The target is restriction endonuclease subunit S from Enterobacteriaceae.

Target sequence: MSCRYLKIEDFCSTGSGGTPSRAKPEYYEGGDIPWIKSGDLKDSKIYEANEYITAAGLENSSAKIVEKDSILIAMYGATVGRLAILGINAATNQAICNIRPEKTIAD

Starting minibinder: QKIEIDTSMDSLPMPRNYEEAYREAPGEGGFLAADEEDEDGLPPPSEARRQFASSPNHERTRRRLRRILLDFLLR

In silico complex, binder last:
Amino acid sequence: MSCRYLKIEDFCSTGSGGTPSRAKPEYYEGGDIPWIKSGDLKDSKIYEANEYITAAGLENSSAKIVEKDSILIAMYGATVGRLAILGINAATNQAICNIRPEKTIAD
Amino acid sequence: QKIEIDTSMDSLPMPRNYEEAYREAPGEGGFLAADEEDEDGLPPPSEARRQFASSPNHERTRRRLRRILLDFLLR
């Protein structure tokens, strides 16, 4: 019987986020895209955001939409090591690593 | 068949493109956040790994992540 060793990258996608420039209010004001910051991670499932960005903010930064059910982990800062699961599609700041499983053993 | 998932620091939580993201972050390079609200910029990769490894919850977070991923793999 063999033992199968897997790295996260073998069956998950991973990425990081971004912070649209605070110098441009049009990246934030009136936005409807949820934007999750590392302080929002509380070891639970996230169904709402405390801050939002606009499409312009998304397009002009390293932020990208992370799919619902992705795992979020803070990589640094005051909340380093905290984990959450997205219950919605959302962008995240740059401190958050997103991990999304894509394959099962059967796949 | 036994399944082992490598949740070591080299596999977590650093995206493959972290160095590129660090160079492209909108703020000044280096460490900016001292409180709950992060500002622009990313720390260097070595500093981010050091902070993660030093966090008081890092082992618990790795175990929880491993359990979530195993549950997914065995669906």

All structures and binding effects here are computed predictions, not measurements.

The first design makes the swap Q1V at the binder's N-terminus, where the glutamine rests on target R4. Following Q1V, the binder is predicted to bind about as strongly as before. The valine only grazes target M1, S2 and R4, which suggests that this end contributes little. The starting sequence remains the working design.

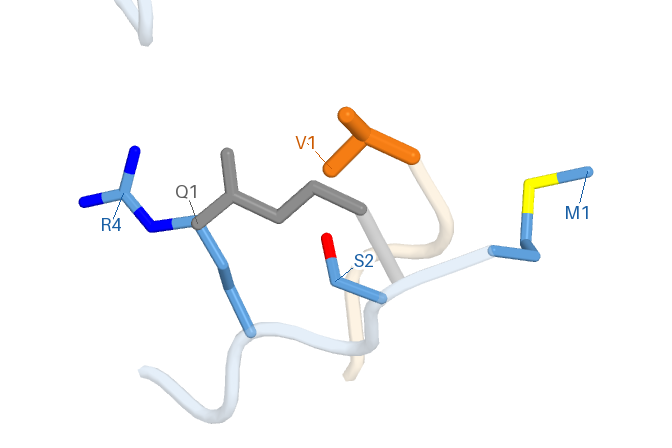
Q1V beside target M1, S2 and R4, with the old side chain gray, the new one orange and target residues blue. In every panel, a dashed line is a polar contact in that particular model; some don't hold up in repeat predictions, and the text doesn't count them.

R64K shortens an arginine in binder helix 3 that lies against target D43 and L83, forming a salt bridge with D43 and a hydrogen bond to its backbone. The swap is modelled as neutral for binding and is not kept. Lysine retains only the L83 contact, so the polar links seem dispensable.

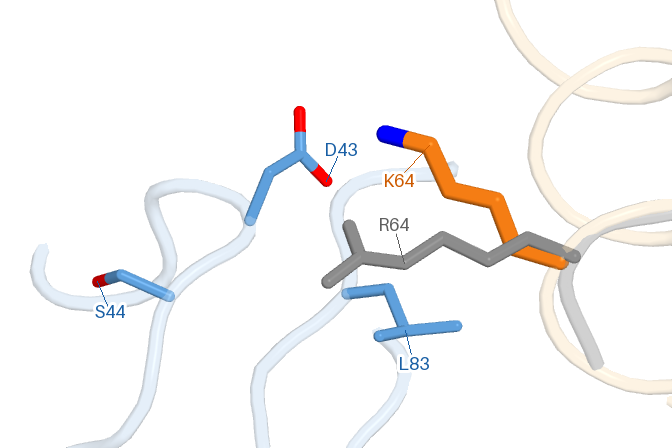
R64K with target D43, S44 and L83.

P26L+R60H changes a loop proline with no stable target contact and a helix 3 arginine that also pairs with target D43. This variant should bind about as well as the working design, which stays. Neither new residue holds a contact, and the pose shifts. Another salt bridge to D43 appears expendable, although the second swap or the shift could mask a cost.

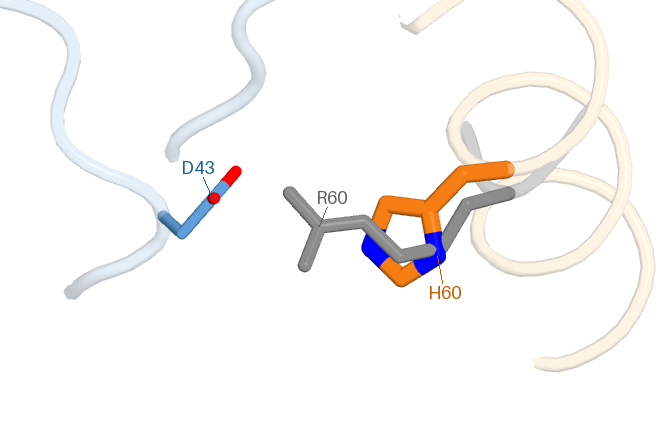
R60H with target D43.

G41V adds a side chain to a loop glycine whose backbone hydrogen-bonds to target Y76. Following G41V, predicted binding is essentially unchanged, and glycine stays. Valine loses the bond and merely brushes target Y76 and Q94, so that bond probably carries little weight.

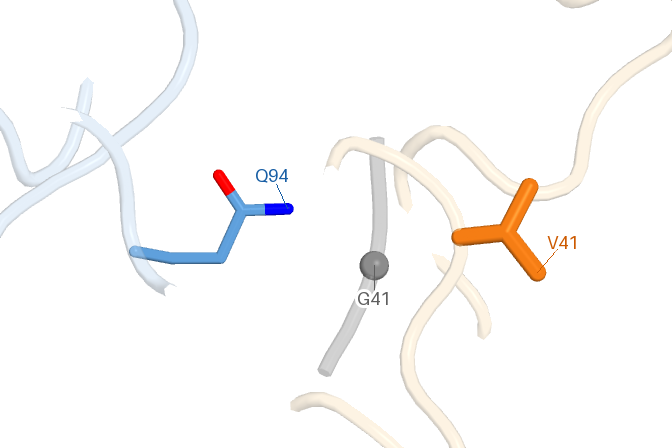
G41V with target Q94.

R16I replaces a helix 1 arginine in faint contact with target E9 and T14. It is computed to be a neutral change and is set aside. The pose shifts, leaving isoleucine just within reach of target Y76, probably with too little buried surface to help.

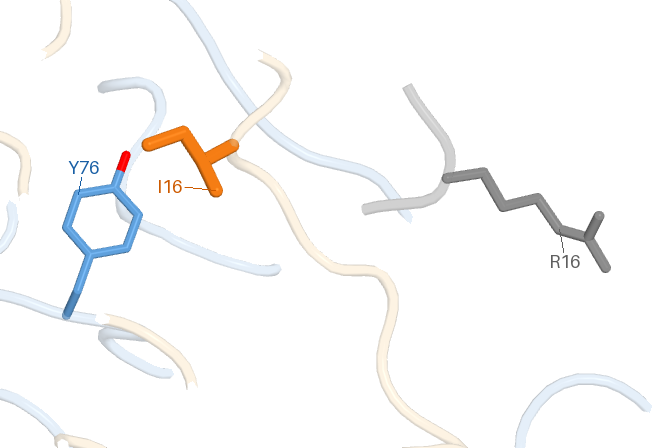
R16I near target Y76, with the old binder laid onto the new pose.

L69Y alters a helix 3 leucine seated on target I8 and F11. The variant is expected to bind less tightly than the working design and is dropped. No reliable pose emerges, so the tyrosine's contacts are uncertain. A larger ring with a polar hydroxyl may fit poorly in this hydrophobic patch.

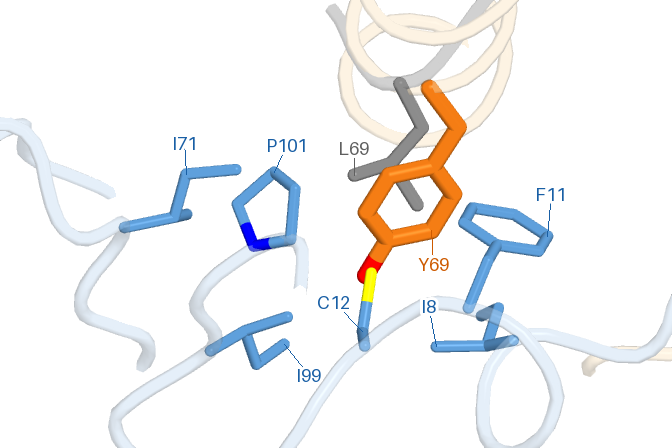
L69Y with target I8, F11, C12, I71, I99 and P101.

I3T+E4I changes the binder's strand, where I3 meets target I105, while E4 lies on target C3 and Y5 and forms backbone hydrogen bonds with R4 and L6. Following both swaps, the binder should bind about as before, and neither is kept. T3 now meets target L6, and I4 preserves the glutamate's contacts. Strand pairing uses the backbone, which may explain the tolerance.

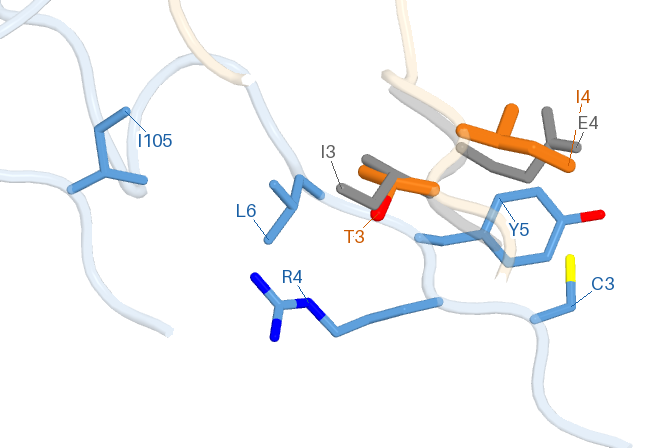
I3T+E4I with target C3, R4, Y5, L6 and I105.

L42P replaces a loop leucine that leans on target Q94. Introduced into this binder, it is a predicted improvement and enters the working design. The proline sits against target Y76, while binder L12 and M14 gain contact with target M75 and binder P15 and Y18 lose some contacts. Proline packs well on aromatic rings and restricts the backbone, and either effect could help here.

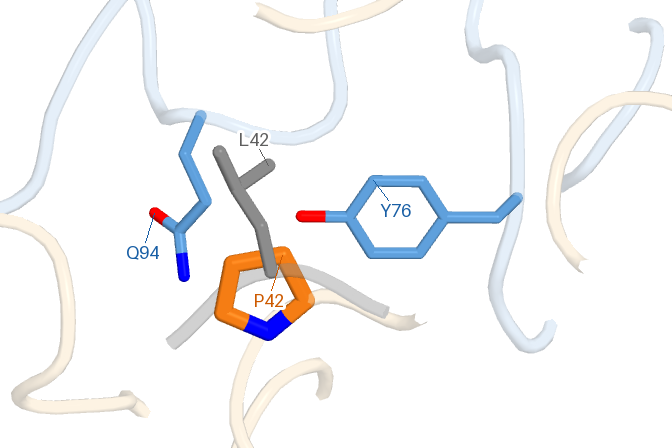
L42P with target Y76 and Q94.

K2P+I5V changes a lysine that touches target C3 and forms backbone bonds with S2 and R4, along with a strand isoleucine on target F11. The variant is expected to bind more tightly than the working design, and both swaps carry forward. P2 keeps the C3 contact and the R4 bond, and V5 still meets F11. The contacts do not explain the gain. Proline may steady the entry to the strand, but this design cannot separate the two swaps.

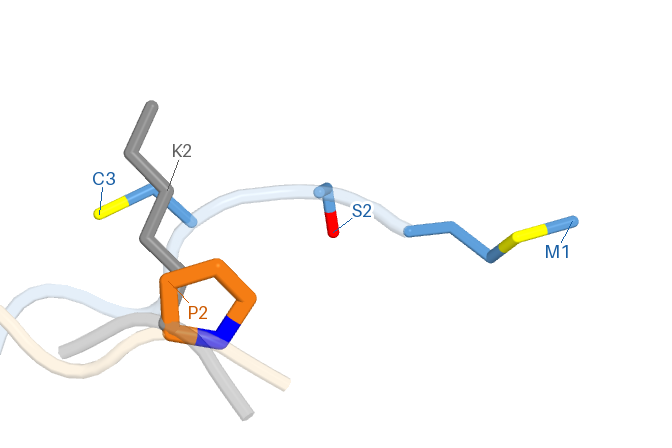
K2P with target M1, S2 and C3.

F31Y adds a hydroxyl to a loop phenylalanine resting on target S61. Following F31Y, modelled binding is about the same, so phenylalanine stays. The tyrosine finds no lasting partner, suggesting that the S61 contact is minor.

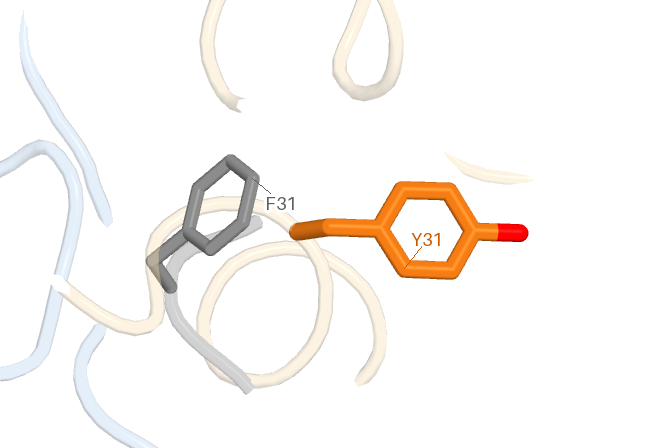
F31Y with the old binder laid onto the new pose and no target residue near enough to draw.

R75A trims the binder's C-terminal arginine, which skims target T104. The swap is predicted to be neutral and is not adopted. Alanine makes no stable contact, and there was probably little to lose.

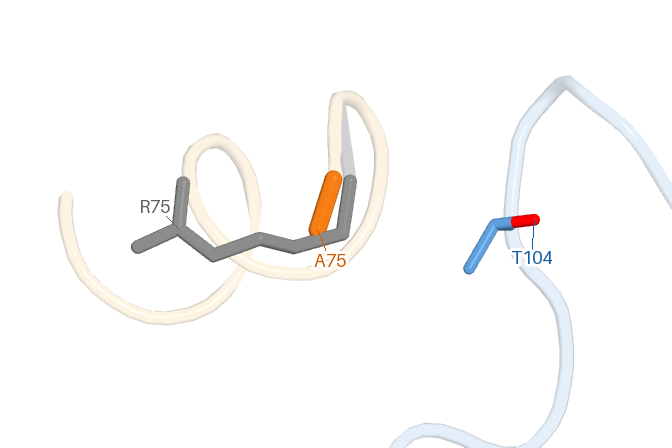
R75A with target T104.

F72G removes a helix 3 ring that spans target P101, E102, K103 and T104. This variant is expected to bind less tightly than the working design and is discarded. Glycine scarcely reaches T104, and binder Q1 and I3 also lose contacts. Lost packing is the likely cause, perhaps compounded by glycine's tendency to loosen helices.

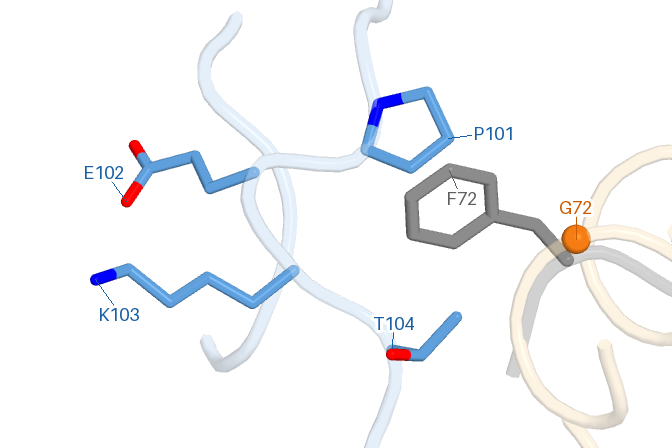
F72G with target P101, E102, K103 and T104.

E37L replaces a loop glutamate that has no consistent target partner. Following E37L, the binder is predicted to bind as strongly as before, and glutamate stays. Leucine does settle against target Y76 and Q94, so added contact alone does not ensure a gain.

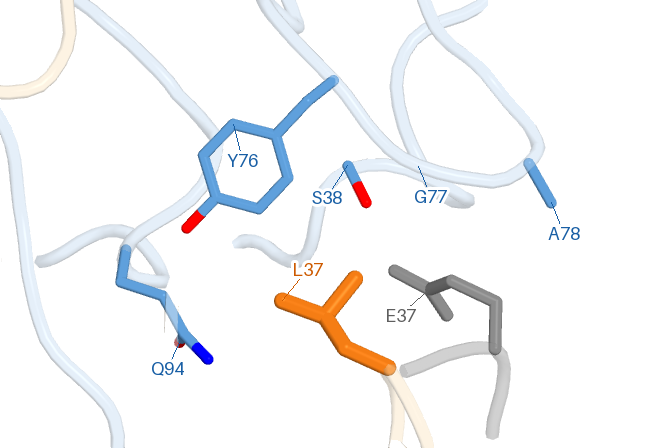
E37L with target S38, Y76, G77, A78 and Q94.

N17V replaces a helix 1 asparagine that also lacks a consistent partner. Introduced into this binder, it is a large predicted improvement and joins the working design. Valine fits against target G15, S16 and C97. Nearby, binder P13 gains target I8 and binder M14 gains target I73 and C97, while binder P15 gives up several contacts. A compact nonpolar side chain probably suits this patch of small residues and helps reseat the helix.

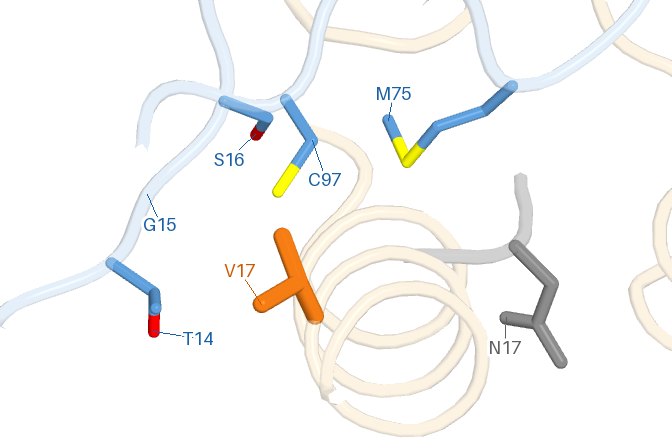
N17V with target T14, G15, S16, M75 and C97, the old binder laid onto the new pose.

P2Q replaces the proline that touches target C3 and forms a backbone bond with target R4. The variant is expected to bind less tightly than the working design, so proline stays. Glutamine makes the same contacts, which points to backbone rigidity as a possible explanation. It also suggests that proline contributes to the gain from K2P+I5V.

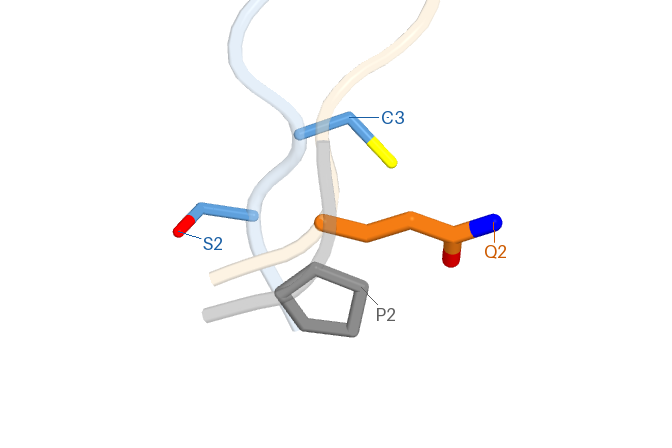
P2Q with target S2 and C3.

Q1W+F72I changes both the terminal glutamine on target R4 and the ring spanning target P101 to T104. Following these swaps, predicted binding is weaker, and neither is kept. W1 meets target M1, and I72 retains only P101. Reduced packing at position 72 would agree with F72G, but the tryptophan may share the cost.

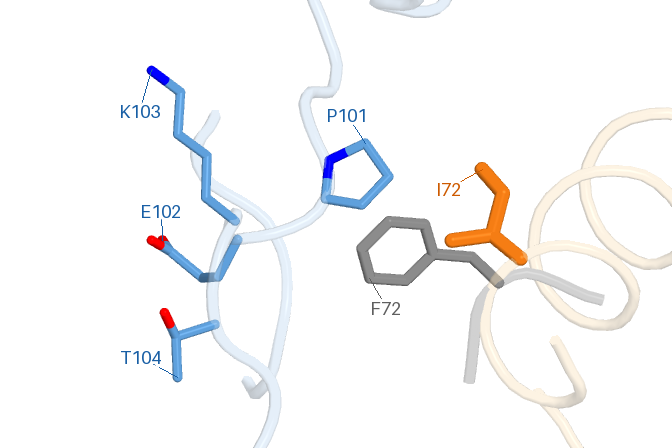
F72I with target P101, E102, K103 and T104.

R16K exchanges the helix 1 arginine at the fringe of target E9 and T14. It is modelled as a neutral change and is not adopted. Lysine only grazes E9. As with R16I, the position seems too peripheral to matter much.

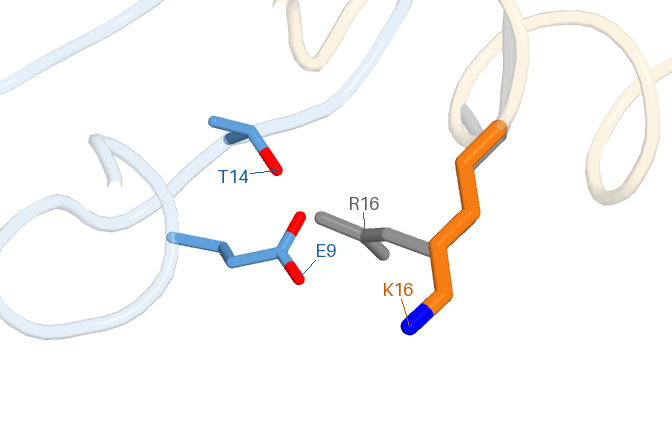
R16K with target E9 and T14.

The best design carries K2P+I5V+N17V+L42P. It is predicted to bind far better than the start, with a confidently modelled interface.

Its sequence: QPIEVDTSMDSLPMPRVYEEAYREAPGEGGFLAADEEDEDGPPPPSEARRQFASSPNHERTRRRLRRILLDFLLR

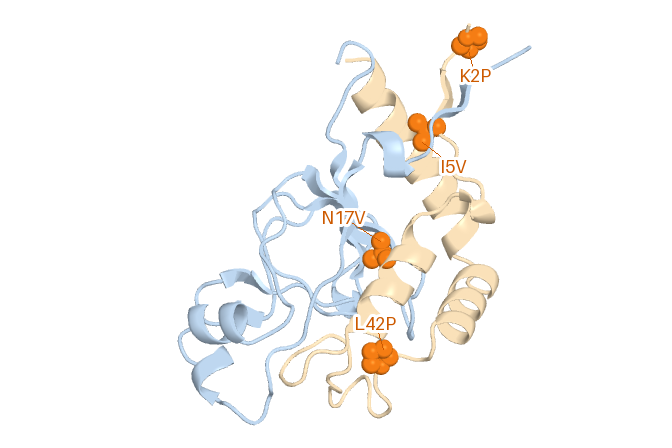
The whole final complex, with the target pale blue, the binder pale orange and side chains that differ from the start as orange spheres.

The predictions favor compact nonpolar packing and, apparently, a restrained backbone. The largest gain comes from valine at binder position 17, against target G15, S16 and C97. Proline is favored at binder position 42, on target Y76, and at position 2, just before the strand that pairs with target R4 and L6. That strand tolerates side-chain changes, with valine at position 5 covering target F11. In helix 3, the predictions favor keeping leucine at 69 on target I8 and F11, and phenylalanine at 72 across target P101 to T104.

They argue against tyrosine at binder position 69, glutamine at 2, and glycine or possibly other smaller residues at 72. The salt bridges to target D43 each appear dispensable, and the swaps tried at binder positions 1, 16, 31, 37, 41 and 75 offer no predicted gain.